# Tuning a minibinder against a protein-glutamate methylesterase

The starting design is a 64-residue minibinder that lays its β-strands against a protein-glutamate methylesterase from Gammaproteobacteria. All structures and binding effects here are computed estimates that experiments would need to confirm.

Target sequence: MRRAVKAVVMGASWGGLNAFSTILAGLPARFPAAVLLVQHQHASADNRLAWLLSRYSTLPVRAPEDKEEILPGHVYVAPPGYHMLVNEDDTVALSTYRPVHFSRPSIDELFFSAGHAYGAALVGVLLTGANDDGSDGLDYIRRRGGHTLVQSPQSSEAPVMPEAAIIKGAAREVLDLERIGPYLADYLVGL

Starting binder: MEKPIEIKIDDIKVKVYLPEDAFFVDVNDGKYVWLFTYDKESFENMSSAIKKAIKEFKEYKEEQ

In silico complex, binder last:
Amino acid sequence: MRRAVKAVVMGASWGGLNAFSTILAGLPARFPAAVLLVQHQHASADNRLAWLLSRYSTLPVRAPEDKEEILPGHVYVAPPGYHMLVNEDDTVALSTYRPVHFSRPSIDELFFSAGHAYGAALVGVLLTGANDDGSDGLDYIRRRGGHTLVQSPQSSEAPVMPEAAIIKGAAREVLDLERIGPYLADYLVGL
Amino acid sequence: MEKPIEIKIDDIKVKVYLPEDAFFVDVNDGKYVWLFTYDKESFENMSSAIKKAIKEFKEYKEEQ
């Protein structure tokens, strides 16, 4: 029995560019869910991440505007200097609320808002990173009935982020990086 | 994705990616990690982008 998945949310810091590009390259062009991701970025960045990731993605990749509709088969990259949140009406909210875990965007803010909006229709993915941002949000997604994946510490450039989630019991699955894209394709698109 | 240039300056690790027309400078001191994405045209060279990223990293870290 397959669950209807509305969205996949992903988070990373150190090593995230390689992790995101690897996962996005592995998704089929007819991906039935929206993808939303946070890379830890400095607020003064020139907002080039969506452009970079689009070069590796079979799906259209955007840095969204405030109130932009969240569409299946699209990738939304949190812009520097804003928390990217999910509204219950399937739109993005961009917020300049204070940094969380010294970061804006913060992985936890994306994961909490998406977990609240989508509940069991959500997959959370926490990847390589050098701090524990995202572990609380991933656990919240799990408690809301969502599915949760963590990049294996062994395949992570920085294992602190995935380890924090594993120790907390937030991970339903732990996967090497190269297996995450195929896993999502199988889980959402099916057999 | 292309392999980054990896540099260590004191206790700070730096990875630089050079996609067309951009500098992506990821900076990590073991506690704080932030990616800086820059339009390449805003800088004379990679070295100037790295220097700016490290300066901003240190200033923002001190504000935390």
């Amino acid at each position: 029995m397959r669950r209807a998945v509305k969205a996949v949310v992903m988070g990373a810091s150190w090593g995230g560019l390689n992790a995101f590009s690897t996962i996005l390259a592995g998704l089929p062009a007819r991906f039935p869910a929206a993808v939303l991701l946070v890379q830890h970025q400095h607020a003064s960045a020139d907002n080039r991440l969506a452009w970079l990731l689009s070069r590796y993605s079979t799906l259209p990749v955007r840095a969204p505007e405030d109130k932009e509709e969240i569409l299946p088969g699209h990738v939304y990259v949190a812009p520097p200097g804003y928390h990217m949140l999910v509204n219950e009406d399937d739109t993005v909210a961009l917020s300049t609320y204070r940094p969380v875990h010294f970061s804006r965007p913060s992985i936890d803010e994306l994961f909490f808002s998406a977990g609240h909006a989508y509940g069991a229709a959500l997959v959370g993915v926490l990847l390589t990173g050098a701090n524990d941002d995202g572990s609380d949000g991933l656990d919240y997604i799990r408690r809301r009935g969502g599915h949760t994946l963590v990049q294996s510490p062994q395949s992570s450039e920085a294992p602190v982020m995935p380890e924090a989630a594993i120790i907390k019991g937030a991970a339903r699955e732990v996967l090497d990086l190269e297996r995450i894209g195929p896993y999502l394709a199988d889980y959402l698109v099916g057999l | 994705m292309e392999k980054p240039i990896e540099i260590k300056i004191d206790d700070i690790k730096v990875k630089v990616y050079l996609p067309e027309d951009a500098f992506f400078v990821d900076v990590n001191d073991g506690k704080y990690v932030w990616l800086f994405t820059y339009d390449k045209e805003s800088f004379e060279n990679m070295s100037s982008a790295i220097k700016k990223a490290i300066k901003e990293f240190k200033e923002y870290k001190e504000e935390q």

The binder's fourth strand follows a target loop, with binder Leu35 and Thr37 making backbone hydrogen bonds to target His40, His42 and Asp46. Binder Lys13, Lys15, Asp26, Asn28 and Val33 gather around the target's Trp14, while binder Phe24 leans into a helical patch that includes target Arg48, Leu49, Trp51 and Leu52.

Each round mutates the parent sequence, meaning the best design so far. Mutations carry forward only when the prediction improves.

## The third and fourth strands

Round 1, Phe24Ile + Val33Leu + Glu56Asn, brings no clear predicted change from the parent sequence. Ile24 keeps only target Leu52 from the phenylalanine's broad footprint, but Leu33 reaches target Ala130, and Asn56 adds a backbone hydrogen bond to target His42. Gains and losses may cancel.

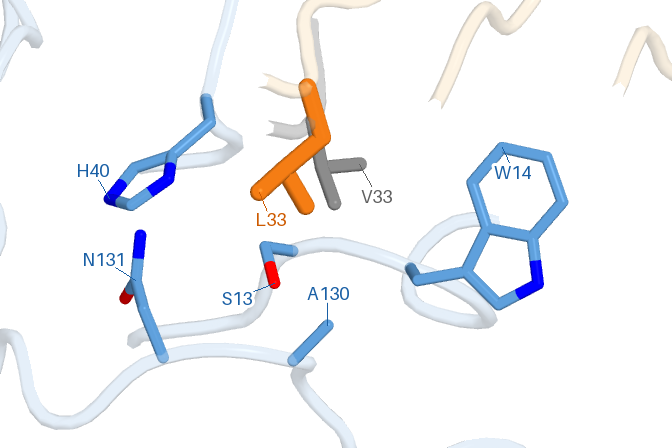
Val33Leu, with the old side chain in gray, the new one in orange, and target residues including Ser13, Trp14 and Ala130 in blue. These views use one predicted model apiece and draw its polar contacts as dashes; only those that persist from model to model count as bonds in the text.

With Ala22Asn in round 2, the binder is predicted to hold the target more tightly. On the third strand, Ala22 only grazes target Arg48 and Trp51. The longer, polar asparagine hydrogen-bonds to the arginine and rests against the tryptophan, which plausibly explains the gain. This variant becomes the parent sequence.

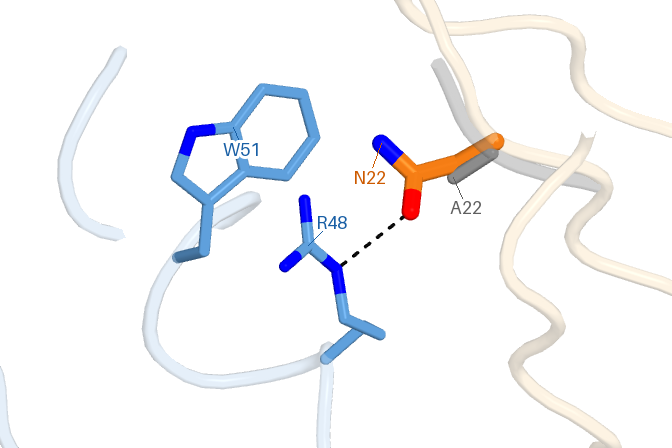
Ala22Asn beside target Arg48 and Trp51.

If the binder takes on Trp34Leu + Lys61Ile, as in round 3, the complex is expected to form about as readily. Leu34 still meets target His42 but gives up the tryptophan's contacts with target Gln41 and Phe102, including a hydrogen bond. Binder position 61 has no steady target contact either way. The large ring appears dispensable in this pairing.

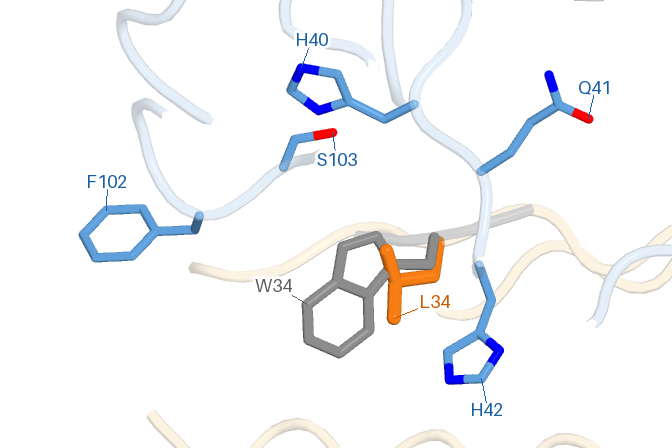
Trp34Leu near target Gln41, His42 and Phe102.

Round 4 sets Val33Glu against the parent sequence, and their modelled binding is essentially indistinguishable. Glutamate lies against target Ser13 and Trp14 just as valine does, suggesting that this fourth-strand site can accommodate a charge without profiting from it.

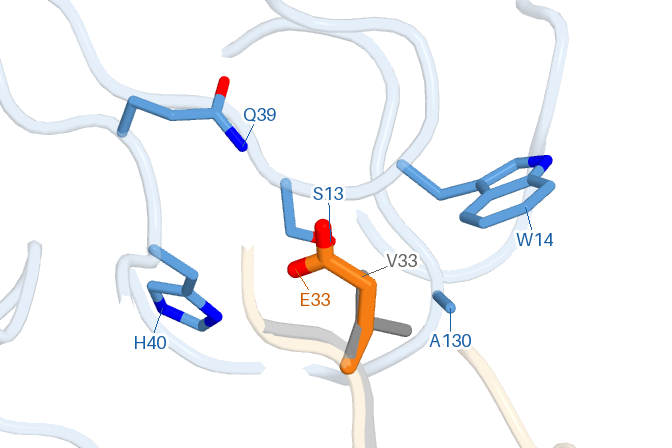
Val33Glu with target Ser13, Trp14 and their neighbors.

## Around target Trp14 and Arg48

Round 5, Asp26Val + Leu35Tyr, is a large predicted regression. In the parent sequence, Asp26 touches target Trp14, and Leu35 nestles among target Leu17, Gln39 and Gln41. The variant cannot be placed reliably on the target, so its contacts are unknown. Tyrosine may be too bulky for the leucine's niche, though either mutation could be responsible.

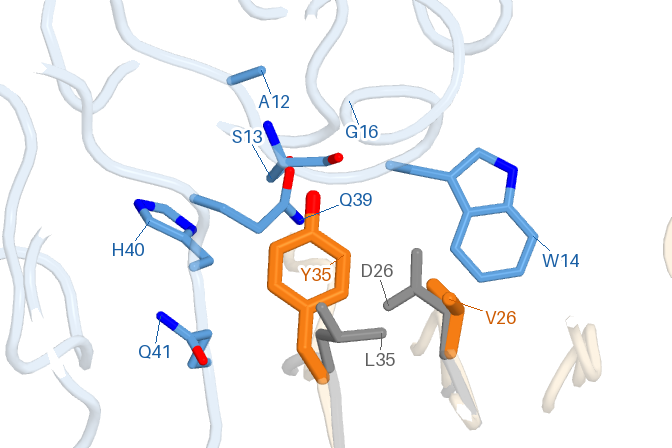
Asp26Val + Leu35Tyr laid onto the earlier design's pose, near target Trp14, Gln39, His40 and Gln41.

With Val14Ser + Lys15Arg + Val33Ala in round 6, predicted binding is far looser. Arg15 preserves the lysine's contact with target Trp14 and its salt bridge to target Glu157, while Ala33 loses target Ser13. Binder position 14 hardly engages the target before or after, so the contacts explain little. Replacing a strand-favoring valine with serine might unsettle the binder's own sheet.

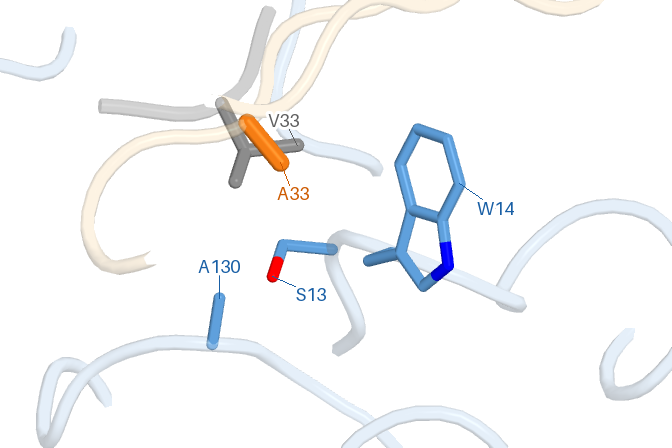
Val33Ala beside target Ser13, Trp14 and Ala130.

If the binder instead receives Val33Ala + Asp39Glu + Ser47Glu, in round 7, the complex is expected to form more readily. Glu39 keeps a backbone hydrogen bond to target Asp46 and now also lies against that residue and target Arg48. Ala33 retains target Trp14, and position 47 in the binder's helix still has no lasting target contact. The extra reach of Glu39 may help, but its effect is not isolated. All three mutations carry forward, so alanine at 33 is unlikely to explain round 6 by itself.

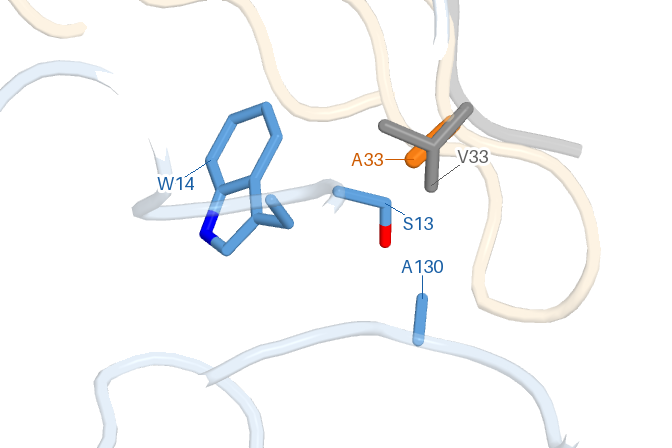
Val33Ala in this variant, with target Ser13, Trp14 and Ala130.

Set against the new parent sequence, round 8's Phe24Lys + Asp26Glu + Ala33Leu variant shows far inferior predicted binding. No dependable bound arrangement emerges. Positions 26 and 33 of the binder previously bordered target Trp14, and Phe24 met target Arg48, Leu49 and Leu52. Lysine is a reasonable suspect, since it would bring a positive charge to leucines and an arginine.

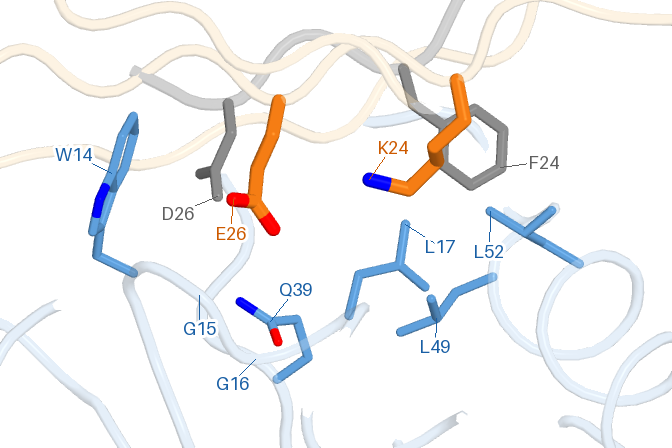
Phe24Lys + Asp26Glu near target Trp14, Leu17, Leu49 and Leu52.

## Along the target's His42 loop

Round 9, Leu35Gln, produces a large computed drop from the parent sequence. Glutamine keeps the leucine's neighbors and its backbone bonds to target His40 and His42. Along the same strand, however, binder Thr37 loses hydrogen bonds to the backbone of target Asn47 and Arg48, and binder Ala33 loses target Trp14. Tucking a polar amide into this niche probably costs favorable interactions with water and may shift the strand.

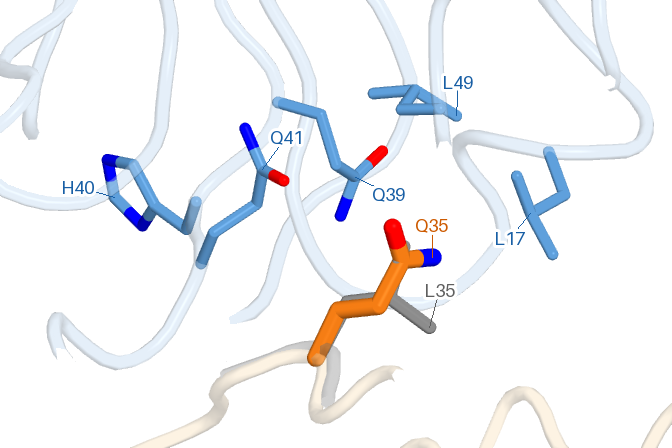
Leu35Gln among target Leu17, Gln39, His40, Gln41 and Leu49.

With Tyr60Glu + Lys61Ile in round 10, the binder is predicted to bind more tightly. Both sit in its helix. Tyr60 simply rests against target His42, whereas Glu60 also hydrogen-bonds to it, and a carboxylate is a natural partner for histidine. Ile61, like the lysine, makes no steady target contact. The new bond is the likelier cause, although Tyr60Glu is not tested alone. Both mutations join the parent sequence.

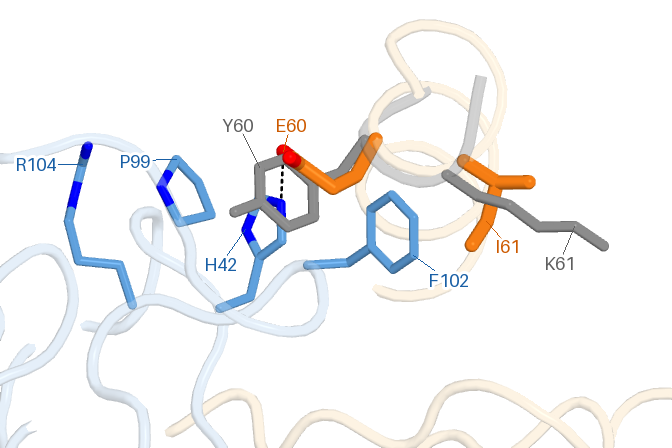
Tyr60Glu + Lys61Ile with target His42, Pro99, Phe102 and Arg104.

If the binder undergoes Lys15Val + Leu35His + Glu39Asn, in round 11, the complex is expected to form far less readily. Its geometry is too uncertain to read contacts from. Valine cannot keep the salt bridge to target Glu157, histidine puts a polar ring where leucine met target Leu17, and asparagine removes a negative charge near target Arg48. Any of these could contribute.

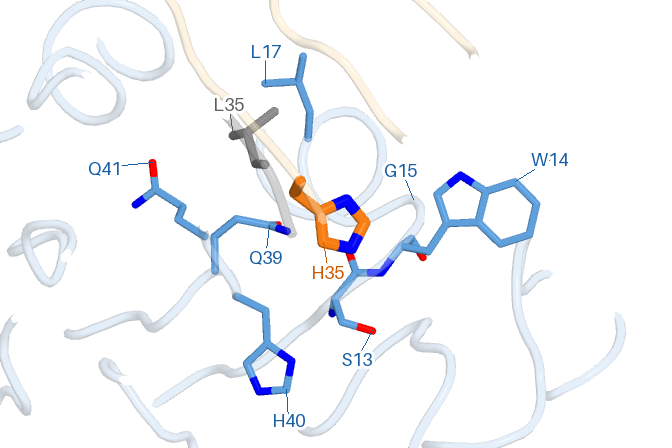
Leu35His near target Leu17, Gln39, His40 and Gln41.

## The target's helical patch

Round 12 compares Glu2Arg + Asn22Arg with the parent sequence and finds its modelled binding inferior. Binder position 2 only brushes target Tyr56 in either form. Arg22 gains a salt bridge to target Asp46, but trades the hydrogen bond with target Arg48 for a close approach of like charges. Binder Thr37 also loses hydrogen bonds to the target backbone. These costs may outweigh the new bridge.

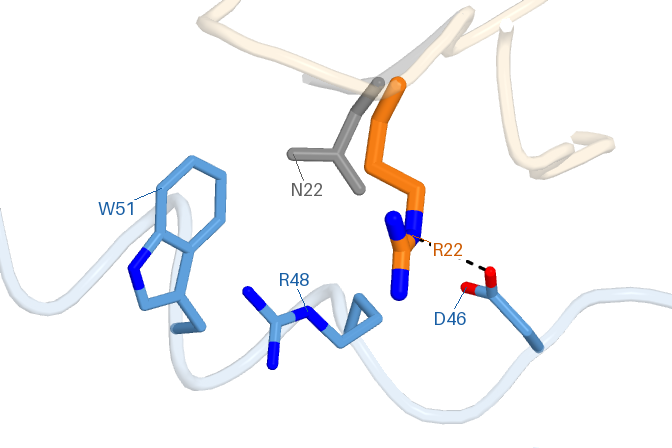
Asn22Arg beside target Asp46, Arg48 and Trp51.

Round 13, Lys13Phe + Phe24Trp + Ala33Gly, is a steep predicted regression. Phe13 keeps contact with target Trp14 and Trp24 adds target Leu17, but Gly33 has no side chain to offer target Trp14. The hydrogen bond from binder Asn22 to target Arg48 also disappears. Crowding by the larger ring and loosening of the strand by glycine are both possible.

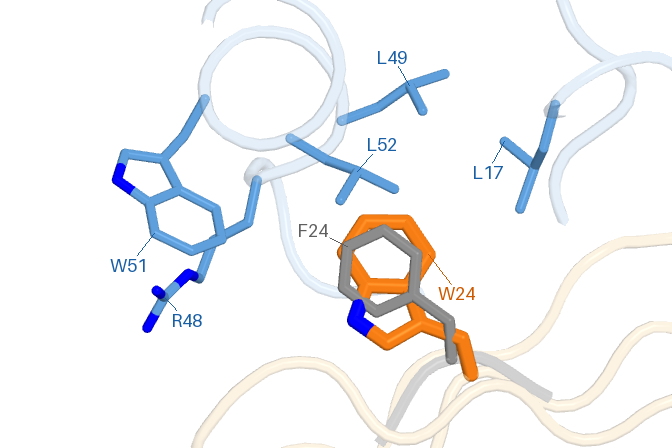
Phe24Trp against target Leu17, Arg48, Leu49, Trp51 and Leu52.

## The binder's loops and the Trp14 surroundings

With Lys15Arg + Glu20Trp + Lys31Ala in round 14, predicted binding is looser. Arg15 again retains the lysine's partners. In the binder's loops, Trp20 touches target Trp51 and Arg55 but forfeits the salt bridge to the latter, and Ala31 lacks the earlier backbone hydrogen bond to target Asn131. The added aromatic surface seemingly fails to repay these polar losses.

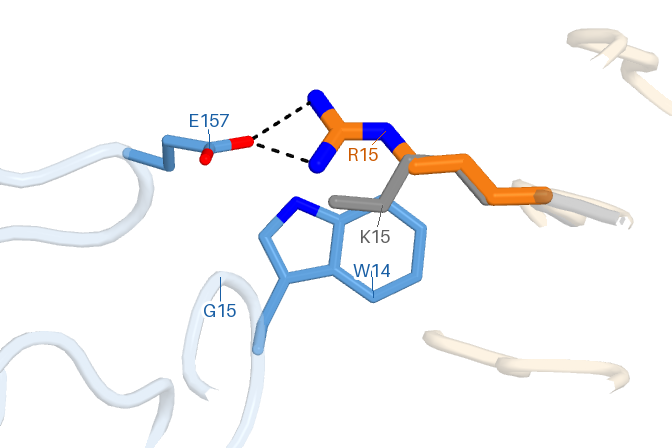
Lys15Arg with target Trp14, Gly15 and Glu157.

Given Asn28Lys + Tyr32Ala in round 15, the complex is expected to form about as readily as before. Lys28 stays against target Trp14 and extends to target Ala130, while Ala32 gives up the tyrosine's contact with target Phe102. These changes may offset each other, or both may matter little.

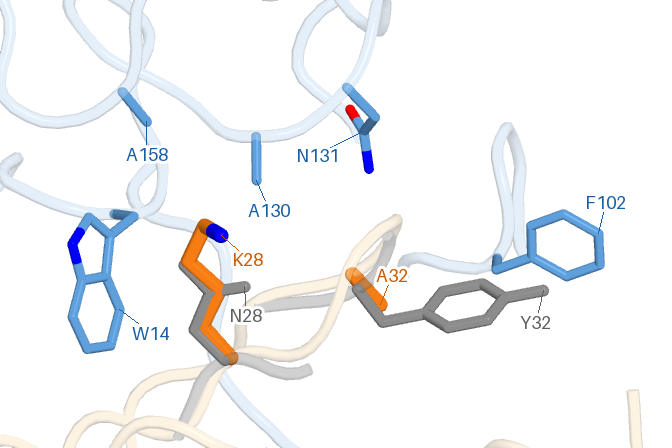
Asn28Lys + Tyr32Ala near target Trp14, Phe102, Ala130 and Asn131.

Set against the parent sequence, round 16's Glu20Asp + Asp26Glu + Glu39Ala variant has inferior computed binding. The mutated positions keep their partners, and Glu26 even adds target Leu17. The cause may be indirect, as binder Asn22 and Thr37 both lose hydrogen bonds to target Arg48.

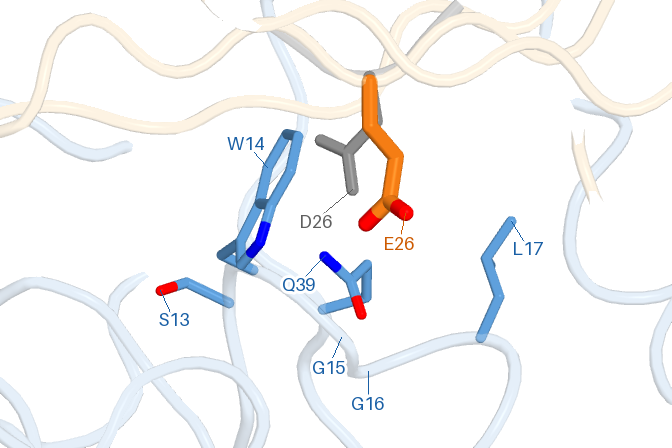
Asp26Glu near target Ser13, Trp14, Leu17 and Gln39.

## What the target wants from a binder

The best design comes from round 10 and carries Ala22Asn + Val33Ala + Asp39Glu + Ser47Glu + Tyr60Glu + Lys61Ile. It is predicted to bind far better than the start, with a confidently modelled interface.

Final binder: MEKPIEIKIDDIKVKVYLPEDNFFVDVNDGKYAWLFTYEKESFENMESAIKKAIKEFKEEIEEQ

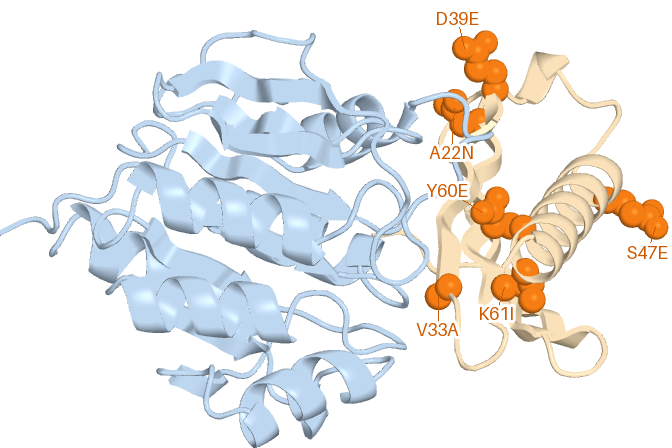
The whole final complex, with the target in pale blue, the binder in pale orange, and side chains that differ from the start as orange spheres.

The predictions favor a binder strand hydrogen-bonded along the target from His40 to Arg48, anchored by binder Leu35 and Thr37. Position 35 appears to need a moderately sized hydrophobic side chain: glutamine alone is very costly, and combinations containing tyrosine or histidine also fare badly. At binder position 24, phenylalanine suits the helical patch and isoleucine seems tolerable, while lysine and tryptophan appear only in much poorer variants.

Around that core, the predictions favor well-matched polar partners. The clearest is binder Asn22 with target Arg48, where another positive charge looks best avoided. Support for binder Glu60 at target His42, Glu39 at target Arg48, Glu20 at target Arg55 and Lys15 at target Glu157 comes from combined mutations and is less certain. Binder position 33 accepts alanine, valine, leucine or glutamate against target Trp14, though glycine is suspect. The aromatic rings at binder positions 32 and 34 look negotiable, whereas variants that cost Thr37 its hydrogen bonds to target Asn47 or Arg48 are consistently predicted to bind more weakly.